Q: What surface does this nanobody cover on its target, a DUF6869 domain-containing protein from Gammaproteobacteria?
The target: MSDDSIDEWWKGISDKSLCEFIQKWFAEIDLDDEENTPRGSDVVMMNFLASDEFQWSFIIKVFELAYDARHLETMAAGPVEHLLAFHGDKYISEIETLSSANENFAWMMTGVWQHKMSDEVWARVQKIQGSCEQ
The starting binder: QVQLQESGGGLVQAGDSLRLSCTTSGSLLRFLLVGWFRQAPGEEREFGASINTGGKAYYADSVKGRFTISRDNAKNTVYLQMNSLKAEDTAVYYCAAIPGRRRRSYGEFAYWGQGTQVTVSS

Predicted structure:
Amino acid sequence: MSDDSIDEWWKGISDKSLCEFIQKWFAEIDLDDEENTPRGSDVVMMNFLASDEFQWSFIIKVFELAYDARHLETMAAGPVEHLLAFHGDKYISEIETLSSANENFAWMMTGVWQHKMSDEVWARVQKIQGSCEQ
Amino acid sequence: QVQLQESGGGLVQAGDSLRLSCTTSGSLLRFLLVGWFRQAPGEEREFGASINTGGKAYYADSVKGRFTISRDNAKNTVYLQMNSLKAEDTAVYYCAAIPGRRRRSYGEFAYWGQGTQVTVSS
């Protein structure tokens, strides 16, 4: 169903509507239906079109709402990798802080691959990943 | 091997319209997103528009309201209708695609065409 979603939902979405969007995205992940992922397409396009500040707030909200390991794995492989590839210098220190403070956040980070990250950012991610495996 | 082929570029006057086509070598349904980027001389490549398998379109602010993306699955083709063209729309336009989902949220435009030149004279 192509729906009436806002073309640029990242530019003014209320907290309530963001939570509803994320729950619909989780429902796609839970169903694991590769042919019906309209919310997944929206998230991919948010990564390219939204400000890095919105991308970060989206990551934090998803982390707060997640209730299944697949949600965190999907977030690691998508929004987190994208943020670090394009804005890693700005956000890597805060990611280190959150990973030190929250074991689930650190575990989520084990699902991050280098992709297009700078070698410097990637080395810091690997340090997080190594600490989690202890 | 996935191939993307652009066509429809050319020289037009400001205010004119132009339609670009991108034909894929296989089924268009295998892509999460297909879209268009553009690159003016000396500038970084810039997102323009994309369309998902269900027909939902996404646009950069700079082209919103003037450009329309569409798809024809039977022809394995994505179109970019460009109206009210301006000199600043002068660029090489690249078709690009995000492959079908090996990881649910991972999104990278991994396939690229060779580009087609659009030149808008003032």

A: It covers a mostly helical face, where the target's Val44, Met45, Phe48 and Leu49 form a hydrophobic patch with charged residues nearby. Numbering is sequential along each chain, with no antibody scheme. Every structure and outcome here is computed rather than measured.

Q: Swaps are always in the binder, starting with Tyr58→Thr/Arg104→Asn/Ser105→Val. Tyr58 in CDR2 lies against the target's Ser41, Asp42 and Met45, hydrogen-bonding to Asp42; the CDR3 pair only graze Thr74 and its surroundings. How does this stack up against the start?

A: Far behind in predicted binding, with no reliable placement. Threonine probably cannot match the ring's reach, though the swaps are not tested separately.

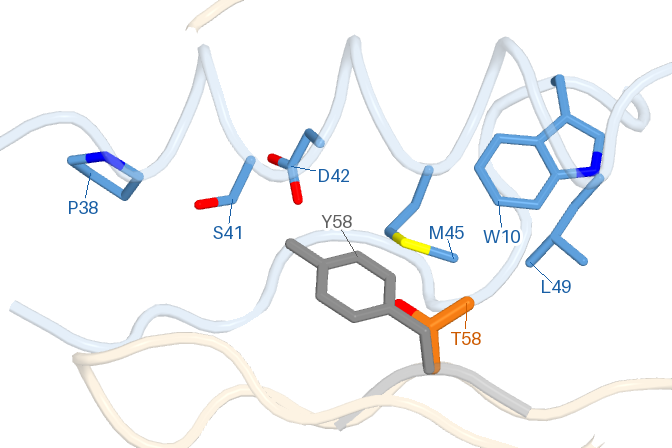
Tyr58→Thr on the earlier pose near Ser41, Asp42 and Met45, with the old side chain gray, the new orange and target residues blue. Here and below, any dashes link polar atoms that lie close in one sampled model; only those that persist from model to model count as bonds in the text.

Q: In CDR3, Arg101 brushes the target's Asp33, Glu34 and Thr37, while Arg103 makes no lasting contact. Should Arg101→Ser/Arg103→His bind worse than the start?

A: No, it should bind better, and becomes the best design so far. Ser101 just skims Glu34 and His103 stays free, so the contacts don't explain the gain.

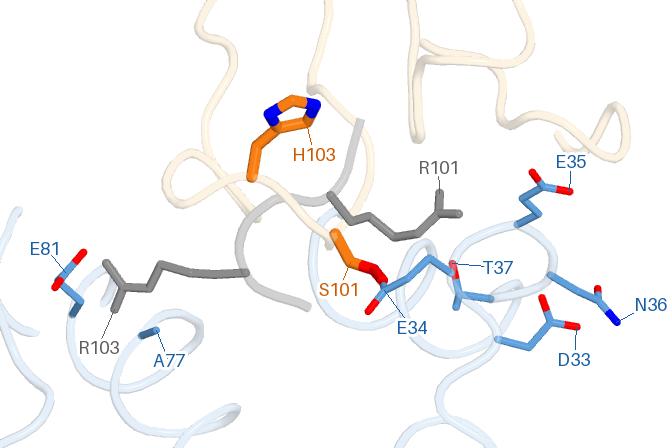
Arg101→Ser/Arg103→His with the target's Asp33, Glu34 and Thr37.

Q: Gly107 in CDR3 hardly meets the target's Val44 and Phe48. Would I regret ordering Gly107→Phe?

A: No, predicted binding improves, and the swap stays. The ring nestles against Val44, Thr74, Ala77, Gly78 and Pro79, probably burying surface that glycine left uncovered.

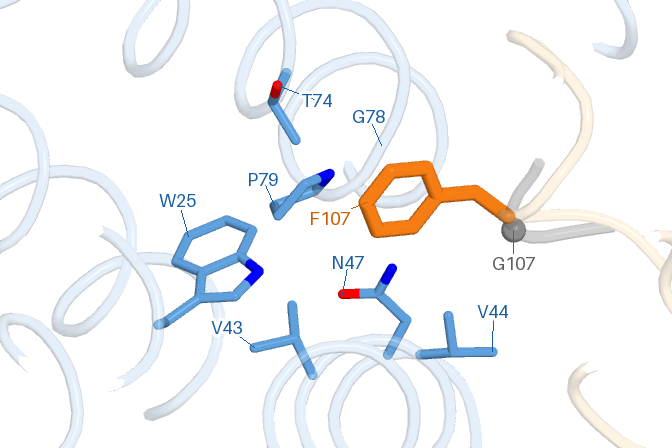
Gly107→Phe among the target's Val44, Thr74, Gly78 and Pro79.

Q: Leu32 in CDR1 rests on the target's Ser41, Thr53 in CDR2 grazes Glu35 and Asn36, and Ser101 skims the Glu34 loop. What does Leu32→Lys/Thr53→Arg/Ser101→Arg do to engagement?

A: It probably weakens it. Lys32 meets Gly40 and Ser41, Arg53 hydrogen-bonds to the backbone of Glu34 and Glu35, and Arg101 leans on Glu34. These added contacts leave the decline unexplained.

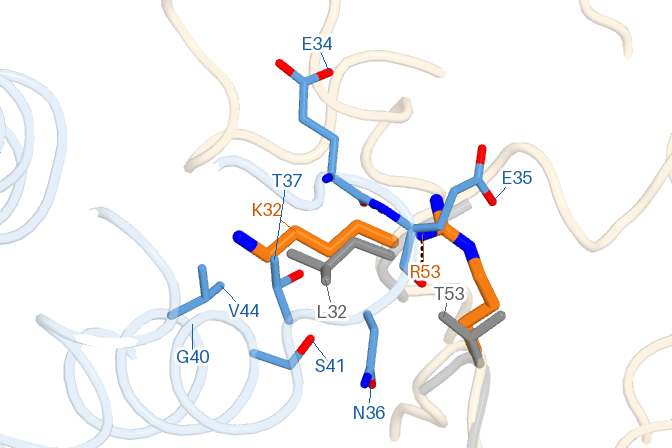
Leu32→Lys/Thr53→Arg beside the target's Glu34, Glu35, Gly40 and Ser41.

Q: Leu33 in CDR1 covers the target's Val44 and Met45, Phe109 in CDR3 covers Phe48, and Thr53 is near Glu35. Does Leu33→His/Thr53→His/Phe109→Glu improve recognition?

A: No, predicted recognition is far worse, with no convincing complex. Polar and charged groups plausibly suit the hydrophobic patch poorly.

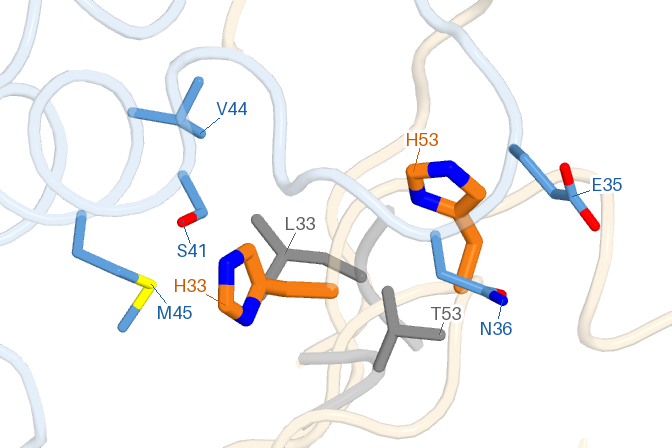
Leu33→His/Thr53→His near the target's Glu35, Val44 and Met45.

Q: Ser50 in CDR2 grazes the target's Met45, Ser101 skims Glu34, and Glu108 in CDR3 hydrogen-bonds to His115. Is the binder worse after Ser50→Gln/Ser101→Asn/Glu108→Ile?

A: Yes, it is expected to bind much worse, and its position is uncertain. Isoleucine cannot keep that hydrogen bond, and glutamine may crowd Met45.

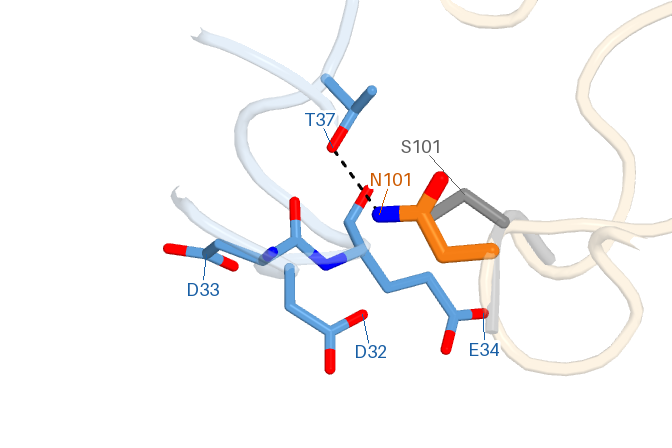
Ser101→Asn by the target's Asp33, Glu34 and Thr37.

Q: Leu32 touches the target's Ser41, Ser101 borders the acidic loop, and Tyr106 in CDR3 now lies on Val44. How does Leu32→Phe/Ser101→Glu/Tyr106→Ile compare with the best design so far?

A: It falls far behind in predicted binding, without a settled pose. Glutamate may be repelled by Asp33 and Glu34, and losing the tyrosine ring could also hurt.

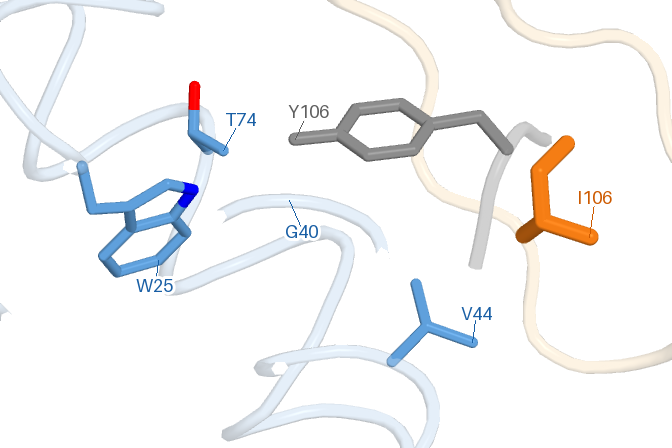
Tyr106→Ile on the earlier pose, near the target's Trp25, Val44 and Thr74.

Q: Arg104 now lies along the target's Ala77 and Trp113, forming a salt bridge with Glu81 and a hydrogen bond to Gly111's backbone. Tyr106 and Phe107 both touch Val44. Should Arg104→Tyr/Tyr106→Lys/Phe107→Thr bind worse?

A: Yes, far worse by prediction, and no dependable pose emerges. Giving up the salt bridge and the neighboring rings together probably leaves CDR3 little to hold with.

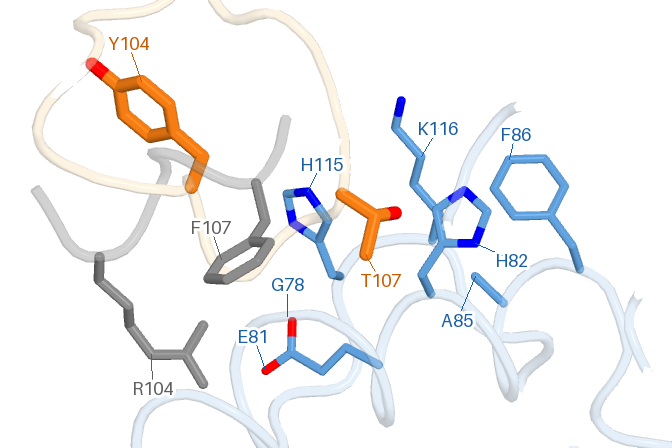
Arg104→Tyr/Phe107→Thr on the earlier pose, with the target's Gly78, Glu81 and His115.

Q: Tyr58 bonds to the target's Asp42, while Arg102 and Arg104 form salt bridges with Glu34 and Glu81, respectively. Would I regret Tyr58→Asn/Arg102→Leu/Arg104→Thr?

A: Probably, since predicted binding drops sharply and the binder cannot be placed reliably. Neutral side chains cannot form those bridges, and asparagine, like threonine earlier, seems too short to replace Tyr58.

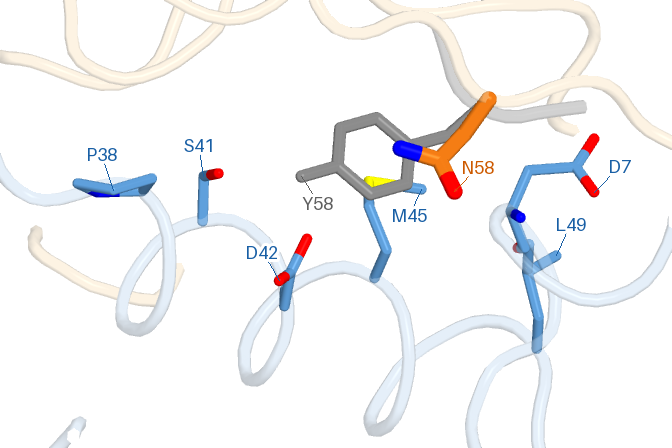
Tyr58→Asn near the target's Ser41, Asp42 and Met45.

Q: Leu32 sits on the target's Ser41, Gly54 in CDR2 brushes Asn36, and Phe109 lies against Phe48. What follows from Leu32→Tyr/Gly54→His/Phe109→Thr?

A: Probably much weaker engagement, with no clear binding geometry. Both designs that replace Phe109 fare badly, suggesting its aromatic contact matters, though each carries other swaps.

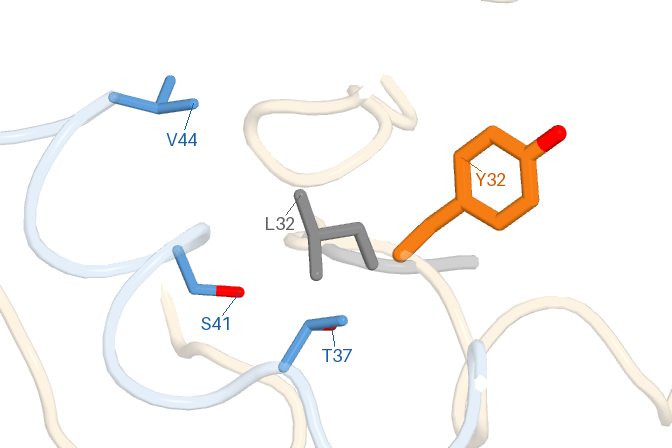
Leu32→Tyr beside the target's Thr37, Ser41 and Val44.

Q: Gly100 in CDR3 has no stable contact, while Leu32 meets the target's Ser41 and Thr53 skims Glu35 and Asn36. Does Leu32→Lys/Thr53→Arg/Gly100→Leu improve recognition?

A: Yes, predicted recognition improves, making this the best design so far. Lys32 hydrogen-bonds to Thr37, Arg53 bonds to Glu35's backbone, and Leu100 rests on Glu35, although the binder's Asn52 leaves Ser41. The same Lys32/Arg53 pair lost alongside Arg101, so the difference appears to lie in adding Leu100, keeping Ser101, or both.

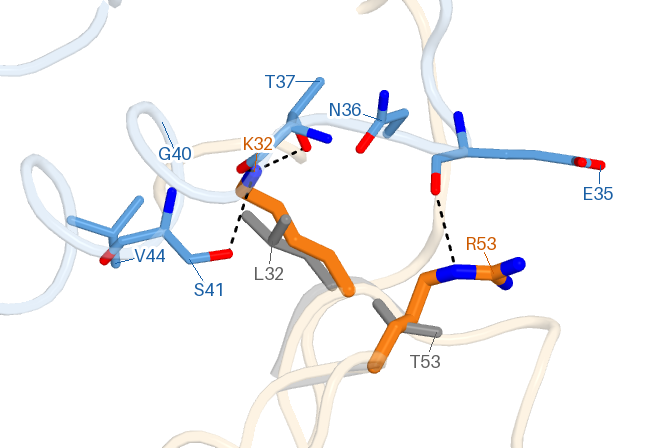
Leu32→Lys/Thr53→Arg with the target's Glu35, Thr37 and Ser41.

Q: Ser101 now hydrogen-bonds through its backbone to the target's Glu34, and His103 has no regular partner. Is the binder worse after Ser101→Arg/His103→Arg?

A: Yes, it is predicted to bind worse. Arg101 merely grazes Glu34, Arg103 finds no partner, and the binder's Phe107 leaves Ala77. Positive charge near an acidic loop is apparently not enough, and serine may allow a better loop shape.

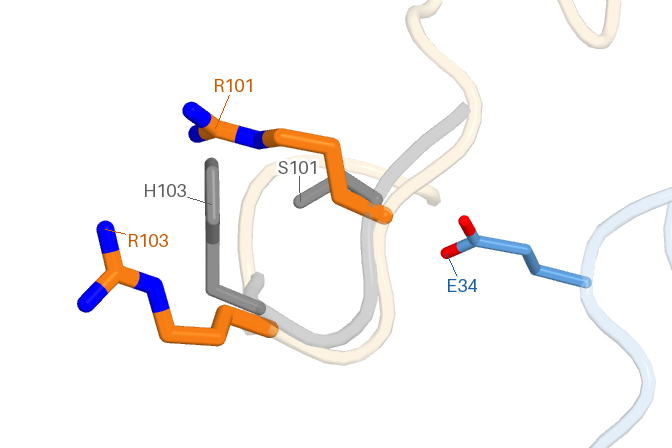
Ser101→Arg/His103→Arg with the target's Glu34.

Q: Arg53 and Leu100 both contact the target's Glu35, and Arg104 pairs with Glu81. Where does Arg53→Leu/Leu100→Arg/Arg104→Ser stand?

A: Behind the best design so far in predicted binding. Arg100 bonds to Glu34's backbone, but Leu53 hardly reaches Glu35 and Ser104 ends up away from Glu81. Phe107 shifts from Ala77 toward Trp25 and Val43, suggesting CDR3 has lost an anchor.

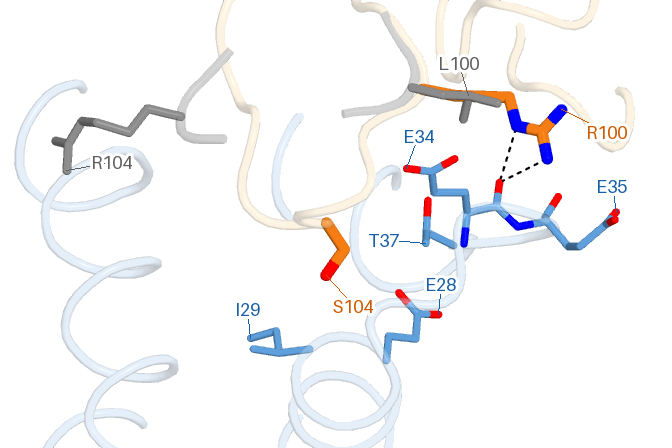
Leu100→Arg/Arg104→Ser near the target's Glu28, Glu34 and Glu35, with the old binder laid onto the new pose.

Q: Ala57 in CDR2 has no steady partner, Leu100 rests on the target's Glu35, and Arg104 holds Glu81 and Trp113. Should Ala57→Ile/Leu100→Ala/Arg104→Tyr bind worse?

A: Yes, the prediction is worse. Neither Ile57 nor Ala100 makes lasting contact, and Tyr104 only brushes Glu73, Thr74 and Ala77. A new salt bridge from the binder's Lys56 to Asp7 seems not to make up for the lost one at Glu81.

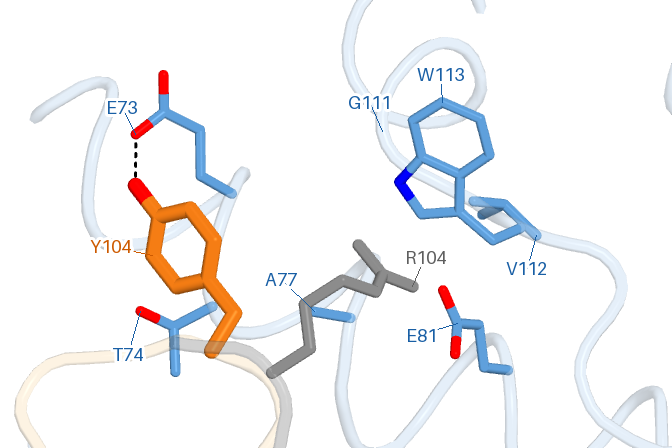
Arg104→Tyr among the target's Thr74, Ala77, Glu81 and Trp113.

Q: Arg30 in CDR1 and Ser105 have no consistent contact, and Ile98 in CDR3 just reaches the target's Val44. Would I regret Arg30→Asn/Ile98→Thr/Ser105→Pro?

A: No, predicted binding improves, and all three are kept. Asn30 and Thr98 stay clear of the target, while Pro105 skims Trp113 and His115. Their neighbors rearrange: Arg104 hydrogen-bonds to His115, Glu108 bonds to Asn47, and Phe107 trades Val44, Thr74 and Ala77 for His115. Proline may favor this loop shape, but its role is not isolated.

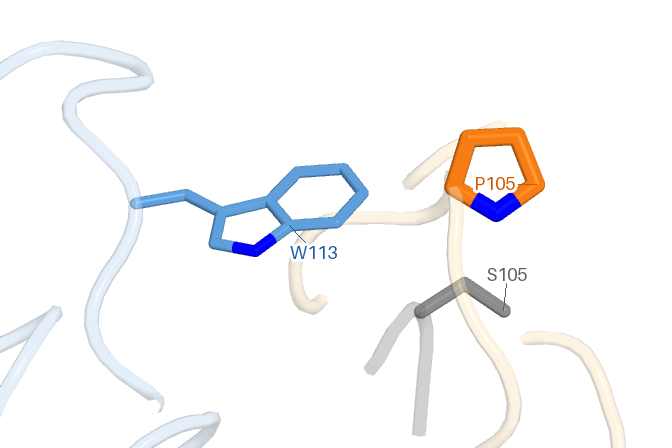
Ser105→Pro by the target's Trp113, with the old binder laid onto the new pose.

Q: Gly54 now has no persistent contact. What does Gly54→Arg do to engagement?

A: Probably nothing appreciable. Arg54 only grazes the target's Asn36, seemingly too peripheral to matter, so glycine stays.

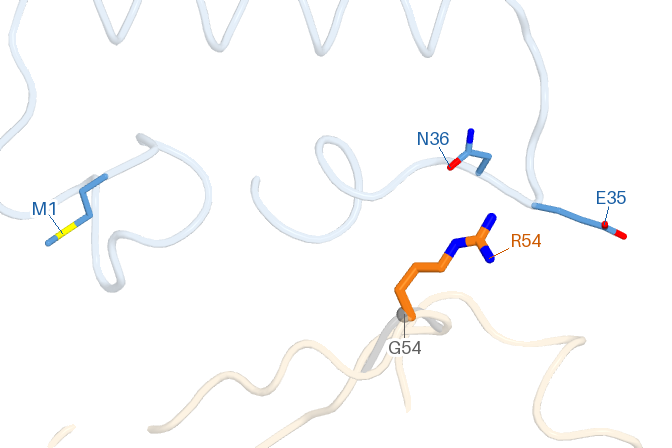
Gly54→Arg near the target's Glu35 and Asn36.

Q: Which design is best overall?

A: The one carrying Arg30→Asn/Leu32→Lys/Thr53→Arg/Ile98→Thr/Gly100→Leu/Arg101→Ser/Arg103→His/Ser105→Pro/Gly107→Phe. It is predicted to bind far better than the start, with a confidently modelled interface.
Its sequence: QVQLQESGGGLVQAGDSLRLSCTTSGSLLNFKLVGWFRQAPGEEREFGASINRGGKAYYADSVKGRFTISRDNAKNTVYLQMNSLKAEDTAVYYCAATPLSRHRPYFEFAYWGQGTQVTVSS

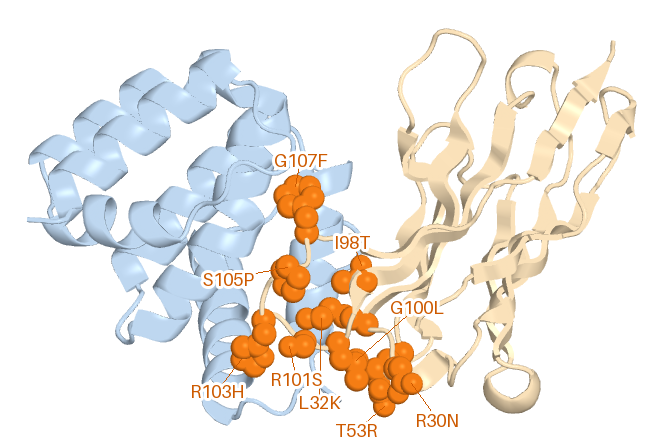
The final complex, with the target pale blue, the binder pale orange and side chains that differ from the start as orange spheres.

Q: What does this target want from a binder?

A: The predictions favor a hydrophobic center, with the binder's Leu33, Phe37, Phe47 and Phe109 covering the target's Val44, Met45, Phe48 and Leu49. Beside it, Tyr58 supplies a ring for Met45 and a hydrogen bond to Asp42.

Around that center, they favor long charged side chains with definite partners: the binder's Lys56 with Asp42, Arg104 with Glu81 and Trp113, Arg53 with Glu35's backbone, and Glu108 with Asn47 and His82. In CDR3, they favor leucine at 100 against the acidic loop, serine at 101, proline at 105 and phenylalanine at 107, which ends up on His115 and Lys116.

They argue against polar swaps in the center, shortening Tyr58, replacing Arg104 and putting larger residues at 101. Only the gain from Phe107 comes from a lone swap, so the other preferences are less certain.